User: The target is the SUKH-4 immunity protein from Streptomyces: MILELLPEVGVATLRLGMSADDAVGAARELGFAPSDPDYGDAPGQVLCEHAESQTEFNLGFTKGALTDIHVYRFRVEDADVAVVLDGFDVFRTPSEELLERLEERGHTVEQNDDGVDTLPDLRVILSNESSFDYPMDEEGDPIYFDYALVTSVDFRGPRGD

The starting design is an 85-residue minibinder: MKIEEYLEEVKKFLDDKKKTYLSAAYDLNDDEDDYLRINLKRFDDGEIRVMIFYANDKGIEVVKRKTSKNPDKILEIVEDILKKA

The predicted pose of the binder on its target:
């Protein structure tokens, strides 16, 4: 299964601006099930899980519209899932290499004060953290990104920048 | 939602091992587009993932991502972030 990150558009068949029911419906068609099927009329977020791979969509809504799609890396290393940005396998390309290749394509890469990588021209965030379930190098640092965000909002200064 | 109600929801989640997911927002203005959100996920092996982000009409900032099997550590993270909000 290939899940394409589509900057300013969505992820796979998910589209920014969808209602909760439409977004969850699209996620179900991809094999992701909501963790709470009774998520209500106006959810803030709906977590959807692909049970076989343990890949997750966390679907964020503002004023009834999908504004942020959070993608969590599969916890099954041989999972038949690829999360792709601009032709790169995001969760299987070493994080430093991926950022270098994105810069070579002309994308801007910025790091916030907490070490989170942002692609402001794409409204994409990439992040990693140490976890016992994710591949690490010999220093105990994560090799791959384990999180990606596609959003309709600009993040060039959310707190008075 | 008041900070005390927000913490009460987090404590209820941490105490109830049957619950697998919580998402709670602390609205920072009346328009509901300036908020701090806490997401908690419980995994089958007992790990709990906390993910906290701040959002407004100008952007999203990932504030914290962490996993732990110790619910007291998760609560401490949430309390520390709320003190700074």

Where do they meet?

Model: The binder lays four strands against a site made mostly of target strands. Binder Lys41, Arg49 and Arg65 pair with target acids Glu49, Glu56, Glu129 and Asp146, while nonpolar side chains rest on target Leu47, His70, Ile125, Tyr147 and Leu149. All structures and outcomes here come from computation, not experiment. Each trial is compared with the incumbent, the best design so far, and every swap is in the binder.

User: Binder Glu47, on strand 3, only grazes target Phe132. Is Glu47Asp likely to gain or lose affinity?

Model: Likely neither; predicted affinity holds, and the starting design remains the incumbent. The aspartate meets target Phe132 and forms a salt bridge with target Arg75, but its closeness to the negative target Asp133 may cancel the benefit.

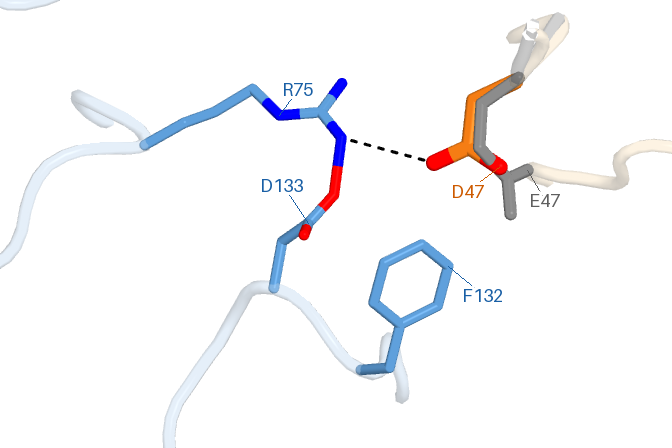
Glu47Asp beside target Arg75, Phe132 and Asp133, with the old side chain gray, the new one orange and target residues blue. The close-ups each come from a single predicted structure, whose polar contacts are dashed; the text goes by what most predictions agree on, which may be fewer bonds.

User: Binder Arg37, on strand 2, lies against target Gly44 and Gln45. Would Arg37Ala be worth keeping?

Model: No, predicted binding declines. Alanine hardly reaches target Gln45, and the lost packing probably outweighs a new contact between binder Ile60 and target Thr151.

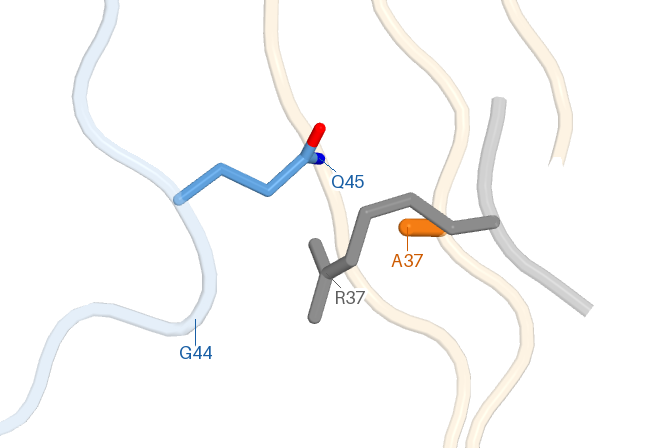
Arg37Ala with target Gly44 and Gln45.

User: Binder Lys41, on strand 2, touches target Leu47 and pairs with target Glu49. Good or bad for binding: Lys41Phe?

Model: Very bad, by prediction. The variant has no reliable placement, so its contacts are unknown. Removing the positive partner of a target acid is a plausible cause.

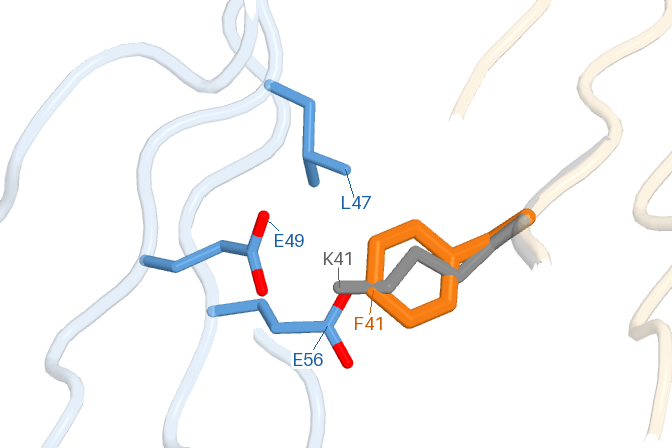
Lys41Phe overlaid on the earlier pose, with target Leu47, Glu49 and Glu56.

User: Suppose Arg37Val replaces that arginine lying against target Gly44 and Gln45. What happens to binding?

Model: Predicted binding increases, making this the incumbent. Valine keeps contact with target Gln45, and binder Ser23 joins it, although binder Val62 leaves target Tyr147 and binder Thr67 loses a backbone hydrogen bond to target Glu129. Branched valine suits a strand and probably supplies packing that alanine cannot.

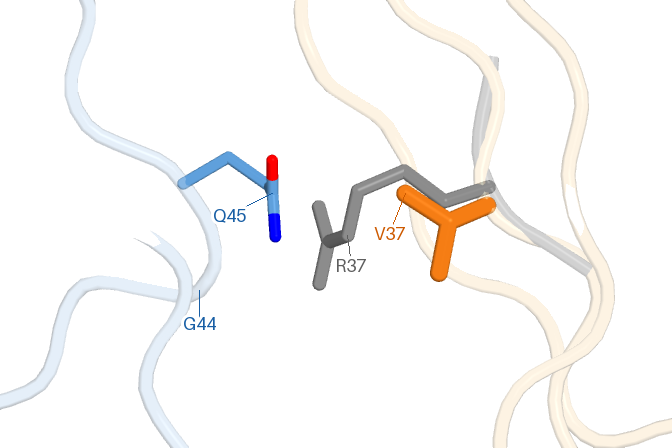
Arg37Val with target Gly44 and Gln45.

User: Binder Met51, on strand 3, rests on target Tyr147. Assess whether Met51Tyr is likely to gain or lose affinity.

Model: It is predicted to lose a great deal. No dependable pose emerges; perhaps a rigid ring cannot fit where flexible methionine does.

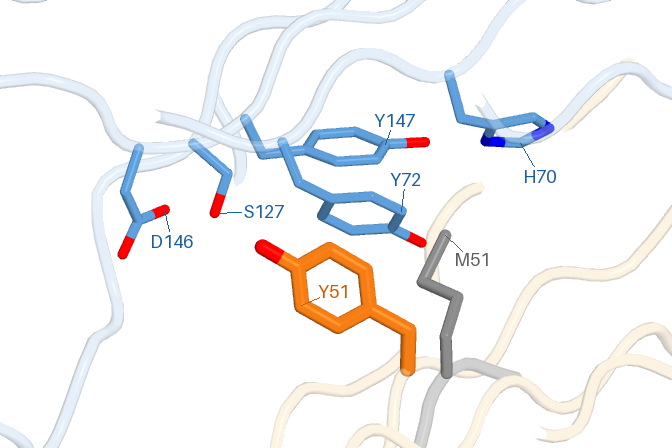
Met51Tyr among target His70, Tyr72, Ser127, Asp146 and Tyr147.

User: Binder Asn39, on strand 2, hydrogen-bonds to target Gln45. On binder strand 4, Val62 touches target Val116 and Ile125, and Lys66 pairs with target Glu129. Would Asn39Ser + Val62Lys + Lys66Asp be worth adopting?

Model: No, predicted binding declines sharply. The binder shifts: its Ser39 only brushes target Gln45 and Asn58, its Lys62 pairs with target Asp114, and its Asp66 has no stable partner. Binder Tyr21 also loses its hydrogen bond to target Asn58. One new salt bridge apparently cannot repay these losses, though no single swap can be blamed.

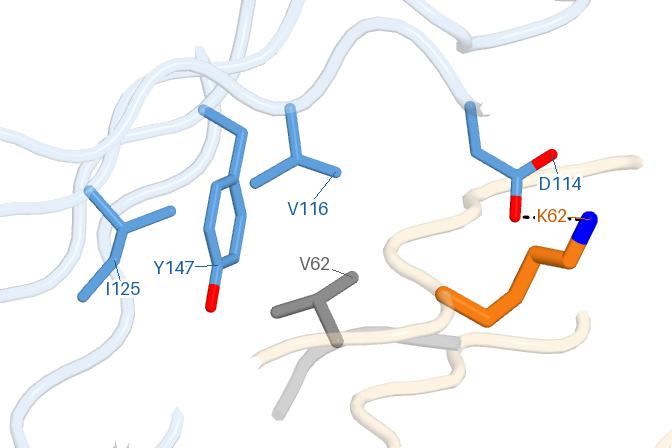
Val62Lys with target Asp114, Val116, Ile125 and Tyr147.

User: Binder Phe43, on strand 2, touches target Arg75, and binder Phe53, on strand 3, meets target Gln45 and His70. Binder Arg65, on strand 4, engages target Ser127, Asp146 and Tyr147. Good or bad: Phe43Val + Phe53Ala + Arg65Phe?

Model: Predicted to be very bad. The complex cannot be modelled with confidence. Giving up two packing rings, a hydrogen bond and a salt bridge together probably removes too much support.

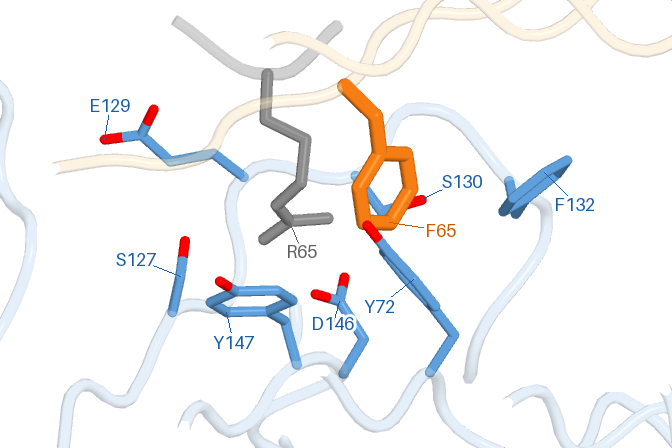
Arg65Phe with nearby target residues, including Ser127, Glu129, Asp146 and Tyr147.

User: Binder Ala25, on strand 1, has no consistent target contact. What happens to binding with Ala25Lys?

Model: Computed binding increases, and the swap joins the incumbent. The lysine has no consistent partner either. Elsewhere, binder Asp33, Tyr35 and Ala55 gain contacts with target Arg156, Thr62 and Phe155 respectively, while binder Ile60 loses target Val153 and Asp154. The effect may be indirect, since local contacts do not explain it.

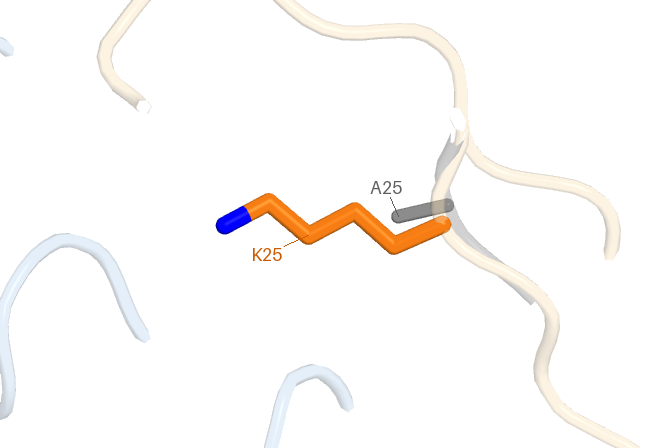
Ala25Lys, with no target residue near enough to draw.

User: Binder Glu32, in a loop, grazes target Thr62; binder Phe43 leans on target Arg75; and binder Thr67, on strand 4, brushes target Ser131. Is Glu32Gln + Phe43Leu + Thr67Asp likely to gain or lose affinity?

Model: A large loss is predicted, with no trustworthy pose. Losing the ring or adding an acid near an acidic surface could contribute, but the effects cannot be separated.

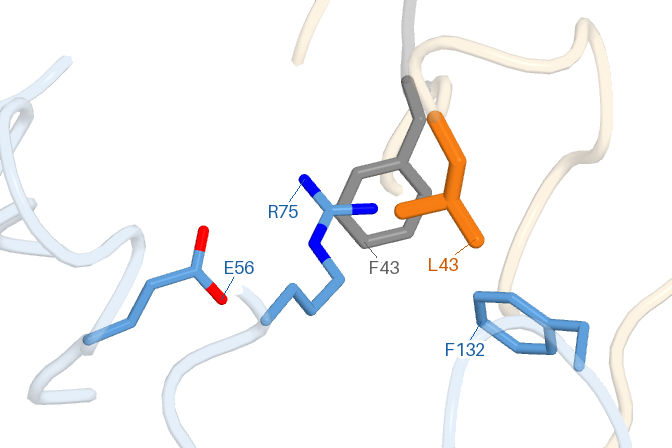
Phe43Leu with target Glu56, Arg75 and Phe132.

User: Binder Lys41 now touches target Leu47 and pairs with target Glu49 and Glu56. On binder strand 3, Glu47 skims target Ser131 and Phe132, while Tyr54 has no regular partner. Would Lys41Arg + Glu47Ile + Tyr54Arg be worth keeping?

Model: Yes, predicted binding improves, and all three enter the incumbent. Binder Arg41 keeps the lysine's contacts, binder Ile47 settles against target Phe132, and binder Arg54 stays unpartnered. Binder Phe43 moves from target Arg75 to target Glu56 and Phe132, and binder Thr67 also reaches that ring. Better nonpolar cover of target Phe132 may help, though no swap is tested alone.

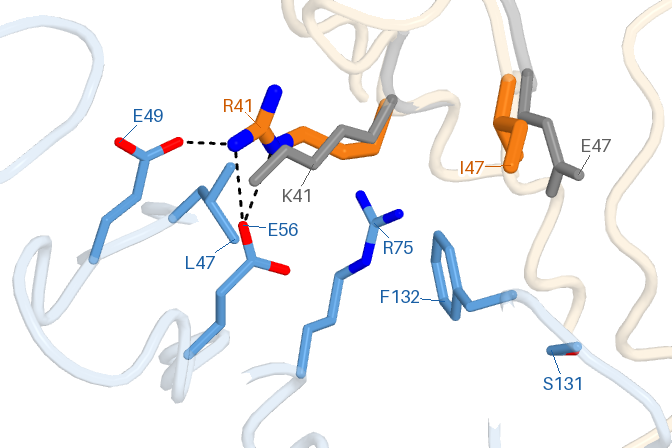
Lys41Arg + Glu47Ile with target Leu47, Glu49, Glu56, Arg75, Ser131 and Phe132.

User: Binder Arg49, on strand 3, forms a salt bridge with target Glu56 and lies on target Tyr72. Good or bad: Arg49Lys?

Model: Very bad for predicted binding. The binder sits differently, with the lysine meeting target Ser127, Glu129 and Asp146. Charge alone seems insufficient; arginine's reach and flat tip may be needed to hold both original partners.

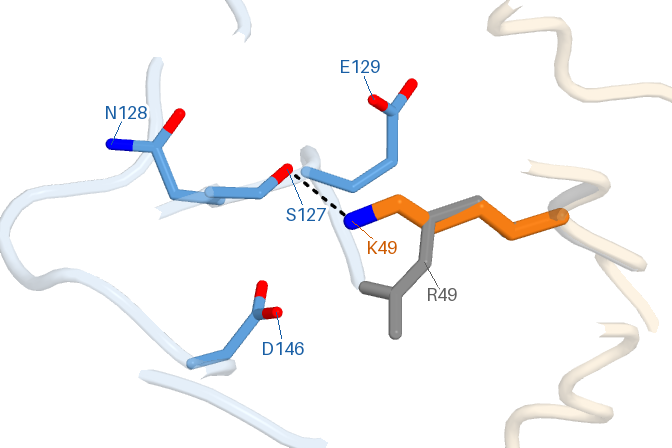
Arg49Lys, with the earlier binder overlaid on the variant's pose, near target Ser127, Asn128, Glu129 and Asp146.

User: Binder Asn39 bonds to target Gln45, binder Arg41 meets target Leu47, Glu49 and Glu56, and binder Arg65 engages target Ser127, Glu129, Asp146 and Tyr147. What happens with Asn39Asp + Arg41Phe + Arg65Lys?

Model: Predicted binding decreases greatly. Binder Asp39 bonds to target Asn58 instead, and binder Tyr21 loses its bond there. Binder Phe41 retains target Leu47 but neither salt bridge, while binder Lys65 still pairs with target Asp146 but stops hydrogen-bonding to target Ser127. The missing charge at position 41 is a reasonable suspect, given Lys41Phe.

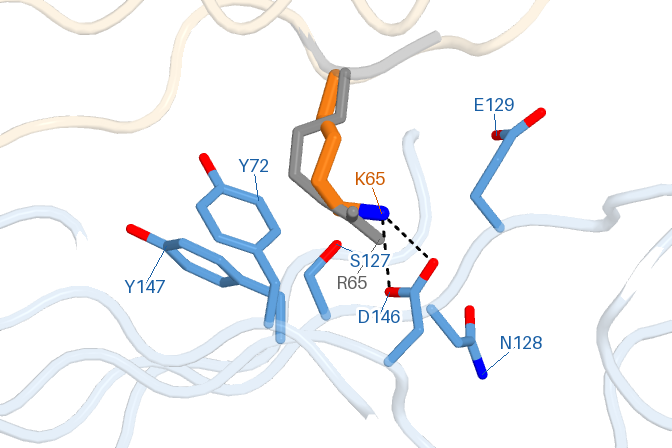
Arg65Lys with nearby target residues, including Ser127, Glu129, Asp146 and Tyr147.

User: Arg49Met replaces the arginine that holds target Glu56 and Tyr72. Is affinity likely to rise or fall?

Model: It is expected to fall steeply. Methionine still touches target Tyr72 but cannot pair with target Glu56, which binder Phe43 also leaves. Packing without the charge appears inadequate, even with a new salt bridge from binder Lys64 to target Asp114.

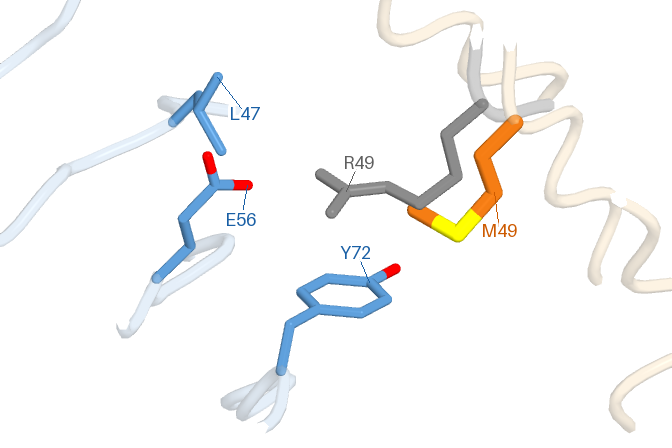
Arg49Met with target Leu47, Glu56 and Tyr72.

User: Binder Phe43 rests on target Glu56 and Phe132, binder Phe53 on target Gln45 and His70, and binder Asp57, in a loop, grazes target Asp154. Would Phe43Glu + Phe53His + Asp57Lys be worth keeping?

Model: No, modelled binding is far weaker, and the binder's placement is uncertain. Putting an acid in place of a ring beside target Glu56 may combine repulsion with lost packing, though the other swaps could matter too.

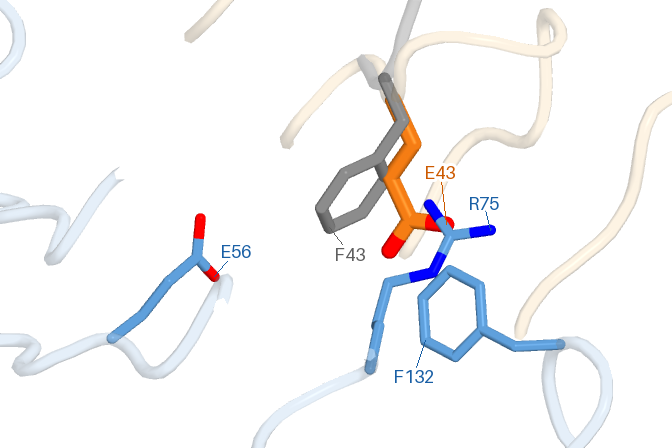
Phe43Glu overlaid on the earlier pose, with target Glu56, Arg75 and Phe132.

User: Binder Tyr21, on strand 1, touches target Leu47 and hydrogen-bonds to target Asn58. Binder Phe43 still meets target Glu56 and Phe132, and binder Phe53 target Gln45 and His70. Good or bad: Tyr21Trp + Phe43Tyr + Phe53Leu?

Model: Bad, by prediction. Binder Trp21 covers target Gln45, Leu47 and Asn58 without the hydrogen bond, and binder Leu53 keeps only target His70. Binder Tyr43 adds a hydrogen bond to target Glu56 and touches target Arg75, which loses its salt bridge to binder Asp45. The lost polar links may outweigh the gains, but each swap's share is unclear.

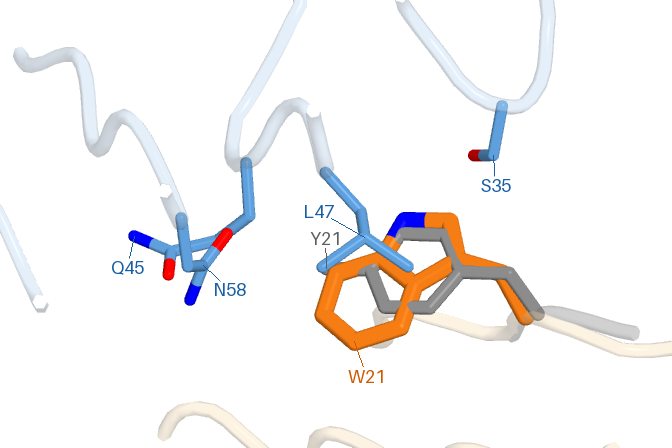
Tyr21Trp with target Ser35, Gln45, Leu47 and Asn58.

User: Suppose Phe43Ser alone replaces the ring against target Glu56 and Phe132. What happens to binding?

Model: Predicted binding drops sharply, and no convincing pose emerges. Small, polar serine probably cannot fill the ring's space. This single swap shows that position 43 matters to the prediction in its own right.

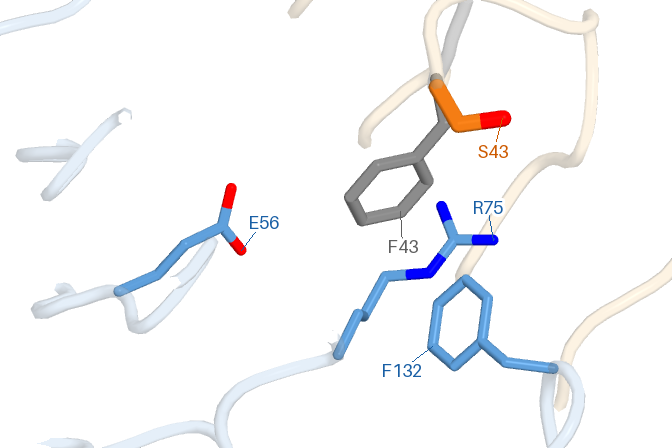
Phe43Ser overlaid on the earlier pose, with target Glu56, Arg75 and Phe132.

User: Binder Arg49 pairs with target Glu56 and touches target Tyr72. Assess whether Arg49Phe is likely to gain or lose affinity.

Model: It is predicted to lose heavily. There is no reliable pose to inspect, but a flat ring without charge presumably cannot satisfy target Glu56. Together with lysine and methionine, this suggests the position needs both arginine's shape and its charge.

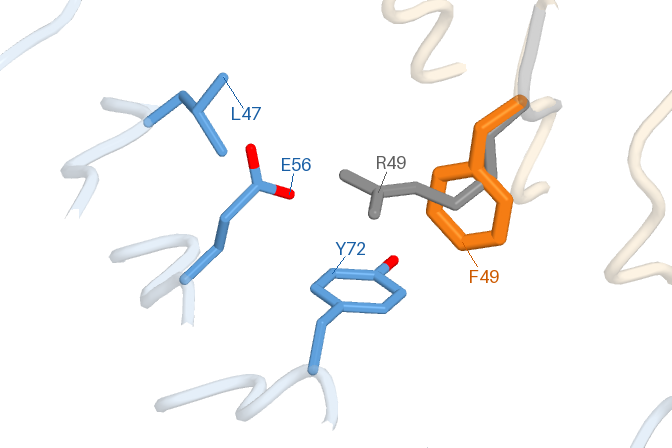
Arg49Phe overlaid on the earlier pose, with target Leu47, Glu56 and Tyr72.

User: Binder Asn39 hydrogen-bonds to target Gln45. If Asn39Leu were adopted, would it be worth keeping?

Model: No, predicted binding declines. Leucine is similar in size and still touches target Gln45, but its side chain cannot hydrogen-bond, which probably accounts for the loss.

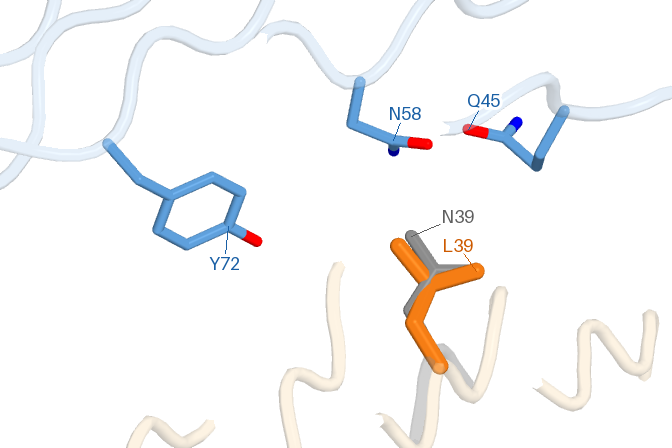
Asn39Leu with target Gln45, Asn58 and Tyr72.

User: Which design is best overall?

Model: The incumbent carrying Ala25Lys + Arg37Val + Lys41Arg + Glu47Ile + Tyr54Arg, which is predicted to bind far better than the start and has a confidently modelled interface.

Its sequence is: MKIEEYLEEVKKFLDDKKKTYLSAKYDLNDDEDDYLVINLRRFDDGIIRVMIFRANDKGIEVVKRKTSKNPDKILEIVEDILKKA

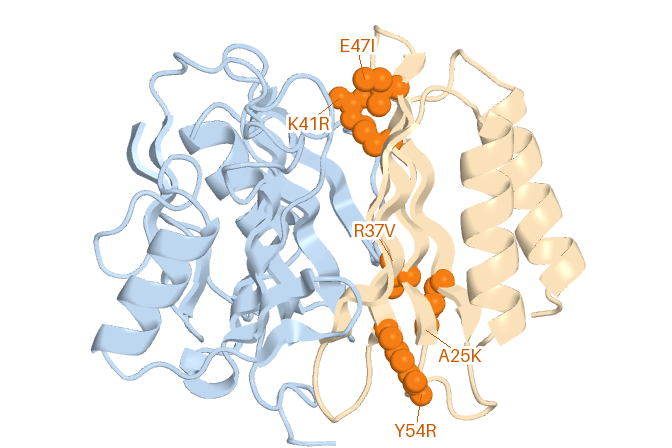
The final complex, with the target pale blue, the binder pale orange and side chains that differ from the start as orange spheres.

User: What does this target want from a binder?

Model: The predictions favor positive side chains facing its acids: arginine at binder position 49 for target Glu56, and arginine or lysine at 41 for target Glu49 and Glu56. Binder Arg65 serves target Asp146 similarly, although it is only changed in combinations.

Around these charges, they favor fitted packing: binder Phe43 and probably Ile47 on target Phe132, flexible Met51 on target Tyr147, and compact Val37 on target Gln45. Binder Phe53, Ile60 and Val62 extend the nonpolar face, while binder Asn39 and Tyr21 supply hydrogen bonds to target Gln45 and Asn58.

They disfavor trading salt bridges or hydrogen bonds for nonpolar contact, treating lysine as equal to arginine at binder position 49, putting tyrosine at 51, and shrinking 37 to alanine or 43 to serine.